# Side-chain swaps in a minibinder against an NfeD family protein

The binder covered a patch of strands and loops on an NfeD family protein from Enterobacteriaceae. Aromatic and other nonpolar side chains filled the middle of this surface, with charged and polar groups around its rim.

Target sequence: VSRFKGKEFTLSDDIVNGKGQLLIGDTFWPVETLHNENYPAGTRVIVTDMQGITLKVMTIEDKNENKE

Starting binder, 94 residues: SQKDLSKAERIRVTDSLADIFSKLKGLPEDEMIDAYEGANRFAGGVAKGEAATADIKLTSKKNAETFMEEMKKAFGADATYKDNTVTLSKPASN

This is the structural model for those sequences.
Amino acid sequence: VSRFKGKEFTLSDDIVNGKGQLLIGDTFWPVETLHNENYPAGTRVIVTDMQGITLKVMTIEDKNENKE
Amino acid sequence: SQKDLSKAERIRVTDSLADIFSKLKGLPEDEMIDAYEGANRFAGGVAKGEAATADIKLTSKKNAETFMEEMKKAFGADATYKDNTVTLSKPASN
Repeated sequence: VSRFKGKEFTLSDDIVNGKGQLLIGDTFWPVETLHNENYPAGTRVIVTDMQGITLKVMTIEDKNENKE
Repeated sequence: SQKDLSKAERIRVTDSLADIFSKLKGLPEDEMIDAYEGANRFAGGVAKGEAATADIKLTSKKNAETFMEEMKKAFGADATYKDNTVTLSKPASN
């Protein structure tokens, strides 16, 4: 059972050169995009895998996250 | 003058820890997550020049020995291992 895989998060910092950081709780985790993509802070992402401590992420399209 | 961790320092800390954890093998995911959170807090304190301690559960002796050596190299941490727990420490200001 994965604590992070399949979960949605908001980027706290830009991803540059396919790398960045994601704040989860009080801890910054290193993240990488699947294909070296770059995304600005505020982008919603899903964790797809965890390699060592590095979280692999992809973007989310609009889905049920906006249920208002 | 005072220094808080800059974005660059924060990135250096997390990059160093990513490298260290990449050398640990067969680490259960929940153990790895808990260990990283403790190590991240410890390393952040060291980077700020604050006195820092942490207890890090690592159930593999081989992984614990690798972790202790790498934390010493990267952050100057003193480390001991007992009862499946690495205890890290470093005094404030050098």

All structures and outcomes here were model predictions, and none was checked by experiment.

The binder's first helix lay against target Asp13, Gln21, Phe28, Pro30 and Ile53. Its second ran from target Ser2 and Arg3 across Phe4, Met50 and Trp29 to Thr27. Every swap was made in the binder, and each variant was built from and compared with the best design so far.

## Lysine 7 to arginine, aspartate 30 to alanine, tyrosine 36 to leucine

A quick pass on these swaps predicted much weaker binding. Arg7 gained a salt bridge with target Asp13, but binder Ala30 and Asp34 made none with target Arg3, as the starting aspartates had. Leu36 lost the tyrosine's packing and backbone hydrogen bond with target Phe28. The losses apparently outweighed the gain.

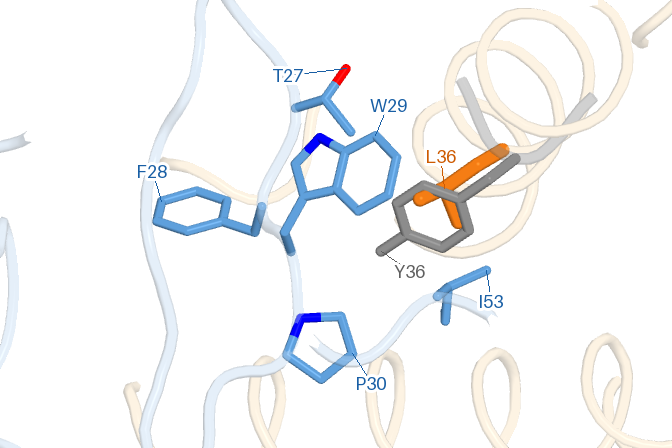
Tyrosine 36 to leucine near target Phe28 and Trp29, with the old side chain gray, the new one orange and target residues blue. These views use one predicted model apiece and draw its polar contacts as dashes; the text goes by what most predictions agree on, which may be fewer bonds.

## Lysine 7 to methionine, methionine 32 to tryptophan, glutamate 37 to glutamine

Taken together, these swaps appeared to disfavor binding strongly in the model. Met7 still touched target Asp13, and Gln37 shifted from target Thr27 to Trp29. Binder positions 29 and 32 both lost contact with target Met50, so the bulky tryptophan may have fitted poorly.

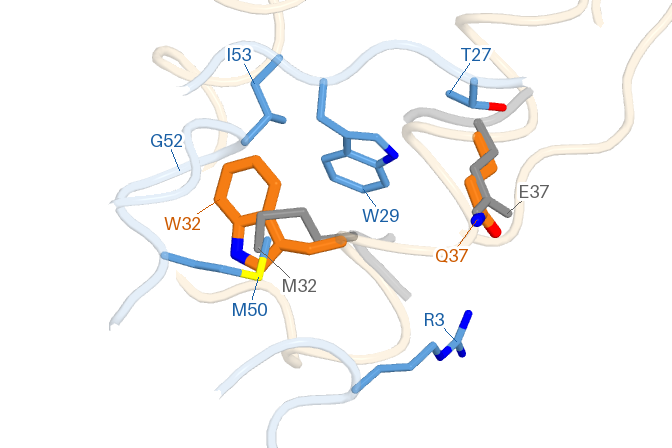
Methionine 32 to tryptophan and glutamate 37 to glutamine, with target Thr27, Trp29 and Met50.

## Glutamate 29 to alanine, tyrosine 36 to glutamate, asparagine 40 to aspartate

The short version for this set was far worse predicted binding. The variant could not be placed reliably, so its contacts were unknown. Replacing a ring that had rested on target Phe28, Trp29 and Ile53 with a charge was one plausible cause.

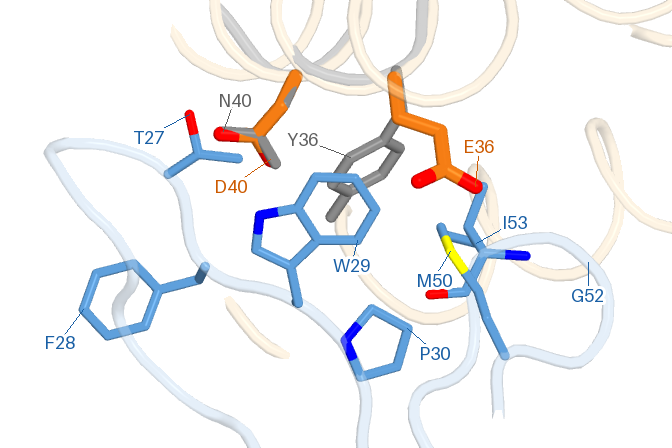
Tyrosine 36 to glutamate and asparagine 40 to aspartate, overlaid on the earlier design's pose near target Thr27, Phe28 and Trp29.

## Threonine 14 to isoleucine, leucine 17 to histidine, isoleucine 33 to valine

According to the structural model, these swaps left binding about the same, and they were not kept. Ile14 retained the threonine's packing without its hydrogen bond to target Gln21. His17, like leucine, only grazed target Ile53, and Val33 kept the isoleucine's partners. Opposing effects could have cancelled.

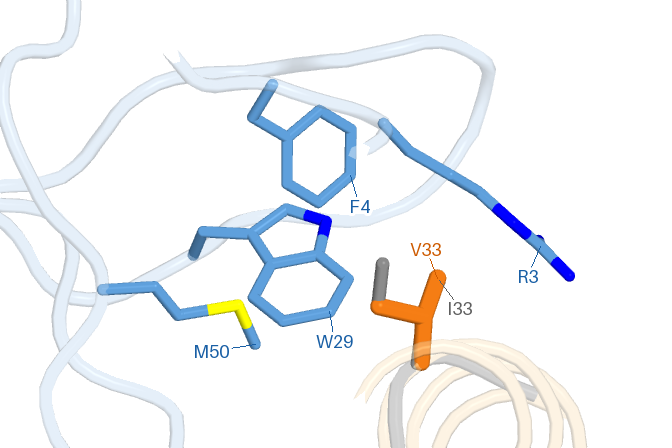
Isoleucine 33 to valine, with target Arg3, Phe4, Trp29 and Met50.

## Isoleucine 33 to phenylalanine, aspartate 34 to glutamate, glutamate 37 to arginine

With these swaps, the binder's predicted binding ranked below the best design so far. Glu34 preserved the salt bridge to target Arg3, but Arg37 only brushed target Thr27, where glutamate had packed. Binder Phe33 and Glu29 lost target Met50, suggesting that the ring suited this spot poorly.

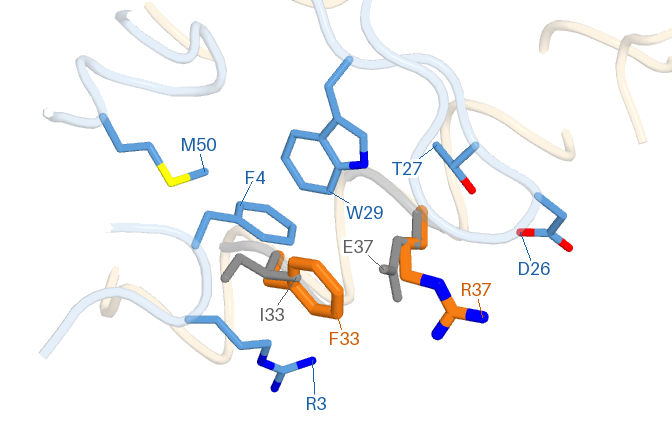
Isoleucine 33 to phenylalanine and glutamate 37 to arginine, with target Phe4, Thr27, Trp29 and Met50.

## Threonine 14 to isoleucine

A quick pass on this swap predicted better binding, and it was carried forward. Ile14, in the first helix, gave up contact with target Gln21 but stayed against Phe28 and Pro30, whose nonpolar rings probably preferred hydrocarbon to a hydroxyl. Binder Arg41 also formed a salt bridge with target Asp26, though that had appeared in unimproved variants too.

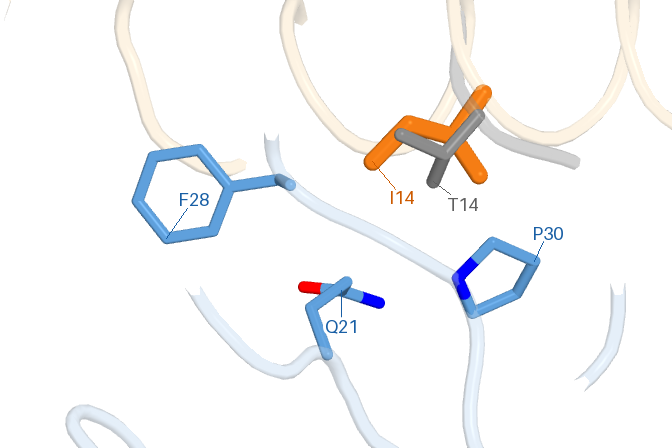
Threonine 14 to isoleucine, with target Gln21, Phe28 and Pro30.

## Tyrosine 36 to histidine

Taken on its own, this swap appeared to disfavor binding in the model. His36 still met target Trp29 and Ile53 but lost Thr27 and the hydrogen bond to the Phe28 backbone. The smaller ring probably covered too little of the patch.

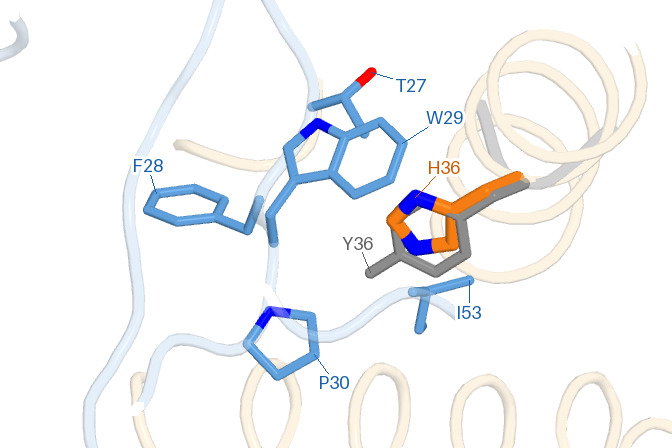
Tyrosine 36 to histidine, with target Thr27, Phe28, Trp29 and Ile53.

## Leucine 17 to aspartate, glutamate 29 to aspartate, aspartate 30 to asparagine

The short version here was worse predicted binding. Position 17 stayed peripheral, while Asp29 lost target Met50 and the hydrogen bond to Ser2. Neutral Asn30 traded the salt bridge with target Arg3 for a hydrogen bond to the Val1 backbone. Binder Glu37 picked up Arg3, apparently without compensating.

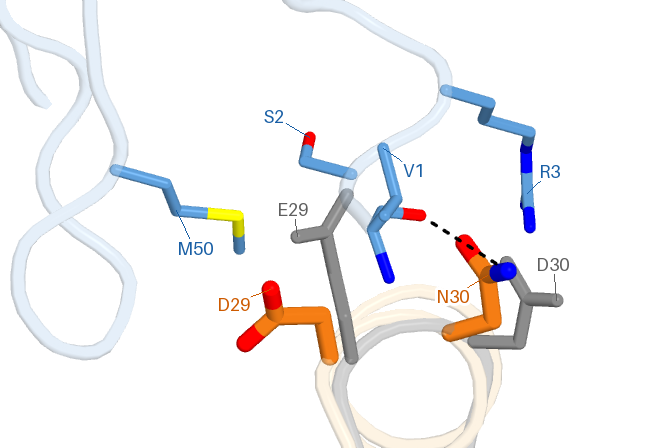
Glutamate 29 to aspartate and aspartate 30 to asparagine, with target Val1, Ser2, Arg3 and Met50.

## Isoleucine 33 to aspartate

According to the structural model, this swap sharply decreased binding. Isoleucine had nestled among target Arg3, Phe4, Trp29 and Met50, whereas aspartate touched only Trp29. A short, charged group likely left this greasy site underfilled and was costly to strip of water.

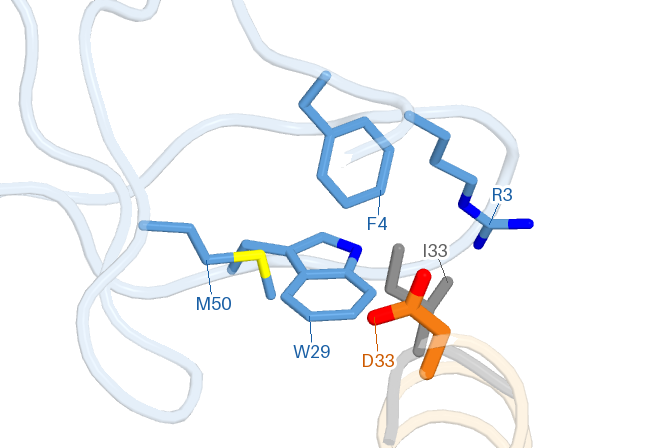
Isoleucine 33 to aspartate, with target Arg3, Phe4, Trp29 and Met50.

## Isoleucine 11 to alanine, isoleucine 33 to valine, glutamate 37 to aspartate

With this trio, predicted binding fell below the best design so far. Position 11 hardly reached target Gln21 in either form, and Val33 again kept its partners. Asp37 exchanged packing on target Thr27 and Trp29 for a hydrogen bond to Thr27, so reduced coverage may have contributed.

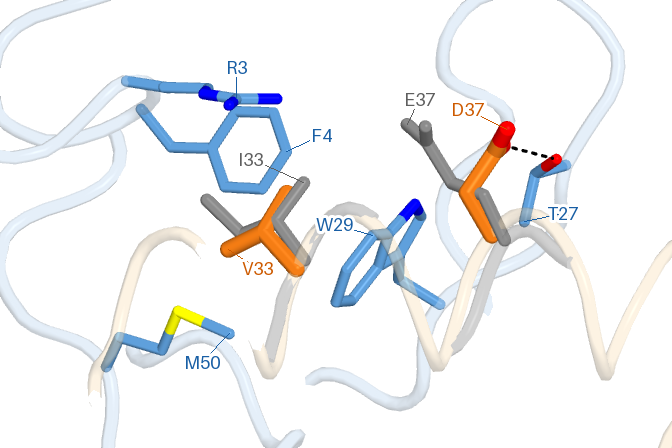
Isoleucine 33 to valine and glutamate 37 to aspartate, with target Phe4, Thr27, Trp29 and Met50.

## Isoleucine 33 to arginine

A quick pass on this swap predicted a large loss of binding. Arg33 lost target Met50 and brought a positive charge close to target Arg3. Since aspartate had also fared badly, the site seemed to reject charge of either sign.

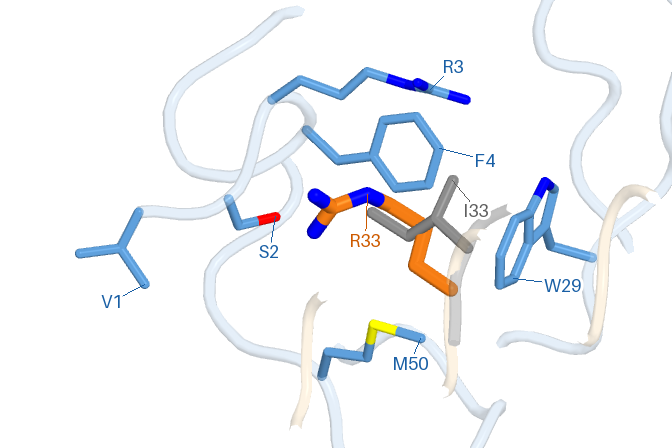
Isoleucine 33 to arginine, with target Arg3, Phe4, Trp29 and Met50.

## Isoleucine 14 to valine, glutamate 29 to phenylalanine, glutamate 37 to aspartate

Taken as a group, these swaps appeared to weaken modelled binding greatly. Val14 still packed against target Phe28 and Pro30, Phe29 could not hydrogen-bond to target Ser2, and Asp37 again lost target Trp29. Binder Arg41 also released target Asp26. No single cause could be separated out.

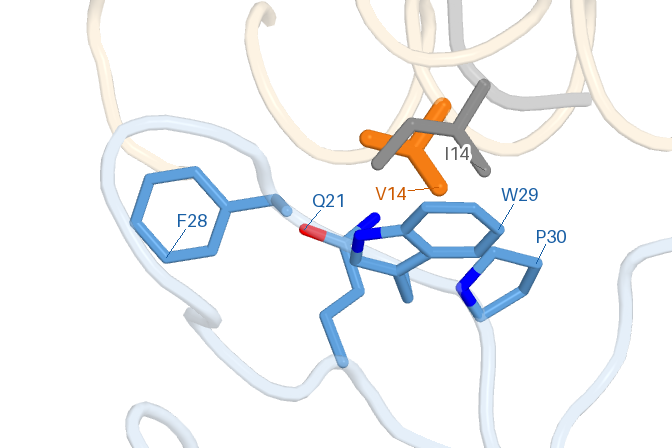
Isoleucine 14 to valine, with target Gln21, Phe28 and Pro30.

## Lysine 7 to histidine

The short version for this swap was worse predicted binding. Lysine had only skimmed target Asp13 and Gln21, while histidine packed against the former and hydrogen-bonded to the latter. Those gains did not explain the result, though losing positive charge near Asp13 might have.

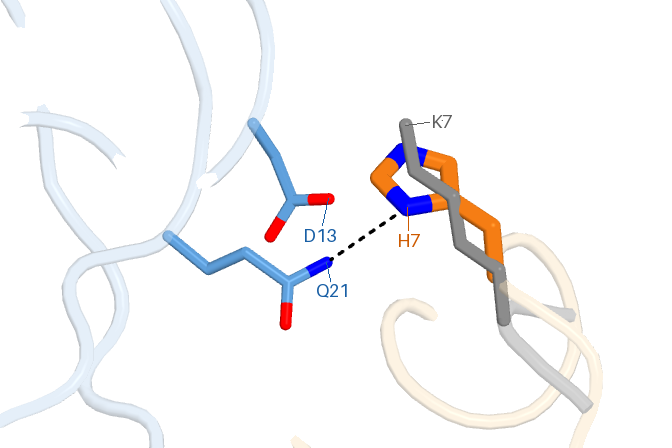
Lysine 7 to histidine, with target Asp13 and Gln21.

## Tyrosine 36 to leucine

According to the structural model, this swap alone greatly decreased binding. Leu36 kept target Trp29 and Ile53 but lost Thr27 and the Phe28 backbone hydrogen bond, which binder Asn40 took over. Nonpolar bulk seemed a poor substitute for tyrosine's ring and hydroxyl.

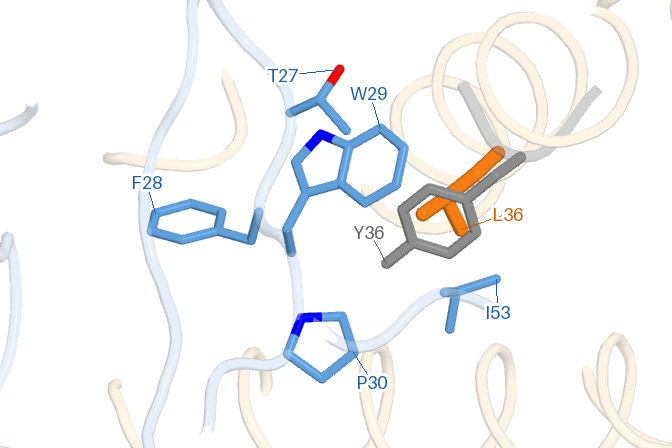
Tyrosine 36 to leucine, with target Thr27, Phe28, Trp29 and Ile53.

## Lysine 7 to methionine, leucine 17 to valine, glutamate 37 to phenylalanine

With these swaps, the binder was predicted to rank below the best design so far. Phe37 extended the glutamate's packing to target Phe4 and Ile24, but Val17 drew away from the target and Met7 removed a positive charge near target Asp13. Wider packing did not secure a net gain.

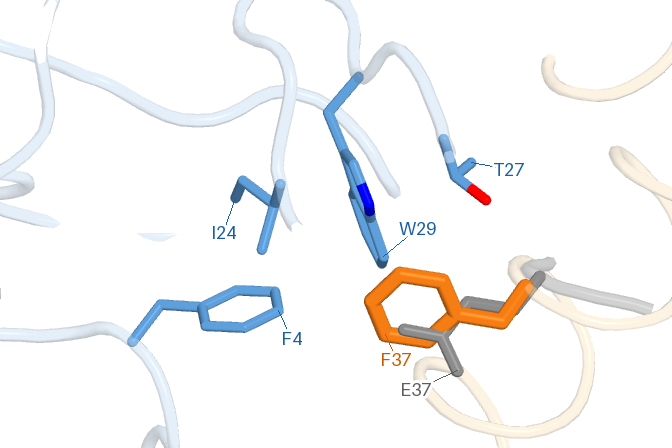
Glutamate 37 to phenylalanine, with target Phe4, Ile24, Thr27 and Trp29.

## Lysine 3 to isoleucine, tyrosine 36 to histidine, asparagine 40 to leucine

A quick pass on this set predicted weaker binding. Binder position 3, in a loop, made no lasting contact either way, and Leu40 added packing on target Phe28. His36 kept the backbone hydrogen bond this time but again lost target Thr27, suggesting that tyrosine offered more than that bond.

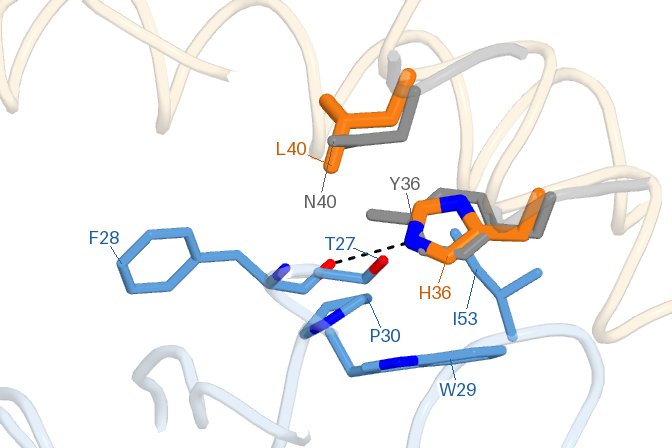
Tyrosine 36 to histidine and asparagine 40 to leucine, with target Thr27, Phe28 and Trp29.

## Lysine 7 to asparagine

Taken on its own, this swap appeared to disfavor binding in the model. Asn7 gained a hydrogen bond to target Gln21, but binder Arg10 lost its salt bridge with target Asp13. As with histidine, the new bond seemed not to repay losing lysine.

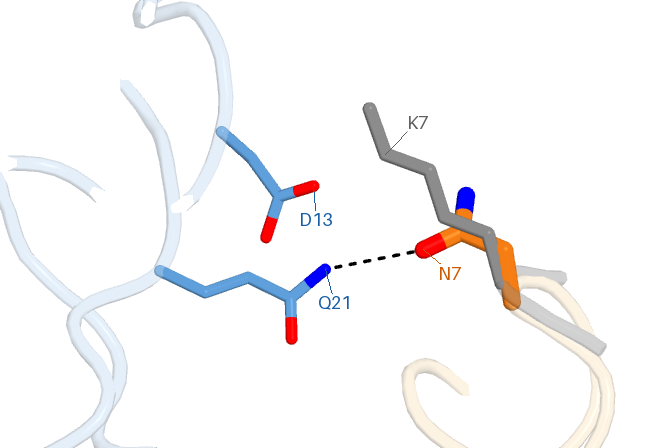
Lysine 7 to asparagine, with target Asp13 and Gln21.

## Glutamate 29 to aspartate, methionine 32 to lysine, asparagine 40 to glutamine

The short version for these swaps was better predicted binding, and all were kept. Asp29 hydrogen-bonded to the backbone of target Val1 and Ser2 while retaining Met50. Lys32 lost target Ile53 but still packed on Met50 and bonded to the Gly52 backbone. The longer Gln40 reached beyond target Thr27 to Phe28 and its backbone. Pairing with exposed backbone probably helped, but no swap was isolated, and Asp29 had also featured in a weaker variant.

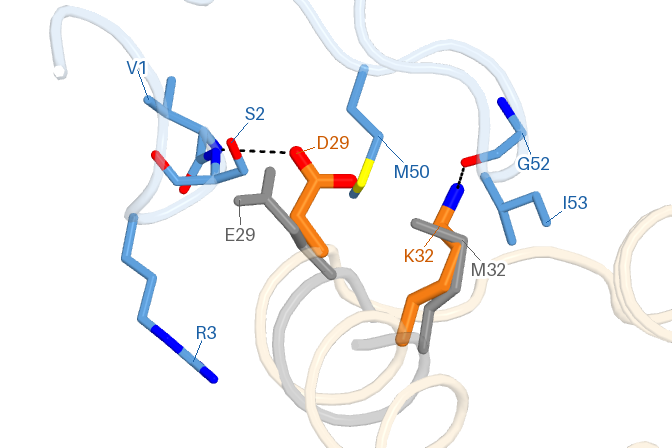
Glutamate 29 to aspartate and methionine 32 to lysine, with target Val1, Ser2, Met50 and Gly52.

## The resulting design and what the target wanted

The best design overall carried Ile14, Asp29, Lys32 and Gln40. Its predicted binding was far better than the start's, with a confidently modelled interface.

Final sequence: SQKDLSKAERIRVIDSLADIFSKLKGLPDDEKIDAYEGAQRFAGGVAKGEAATADIKLTSKKNAETFMEEMKKAFGADATYKDNTVTLSKPASN

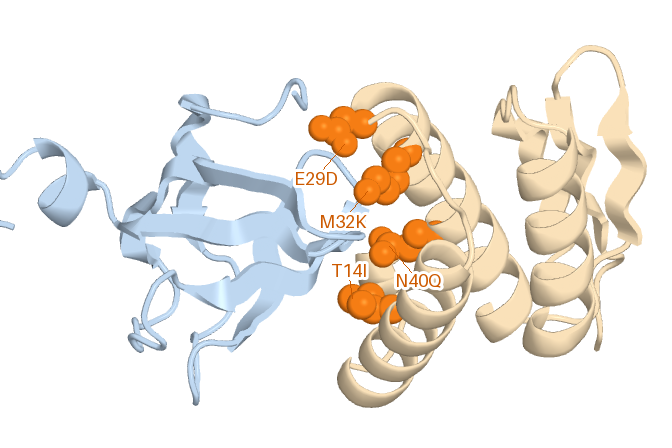
The whole final complex, with the target pale blue, the binder pale orange and side chains that differ from the start as orange spheres.

The predictions favored a largely nonpolar center: binder Ile14 against target Phe28 and Pro30, Ile33 among target Phe4, Trp29 and Met50, and Tyr36 spanning target Thr27, Trp29 and Ile53 while bonding to the Phe28 backbone. Binder Ala18 and Phe21 covered target Ile53, and binder Arg10 paired with target Asp13, though these three were never varied.

At the rim, the favored design placed acidic binder residues 30, 34 and 37 around target Arg3 and kept binder Lys7. Polar side chains able to reach the target's backbone were favored as a group at positions 29, 32 and 40. The predictions argued against charge at binder position 33, smaller replacements for Tyr36 and neutral replacements for Lys7. Less certainly, because those swaps came in combinations, they also disfavored large rings at positions 29, 32 and 33.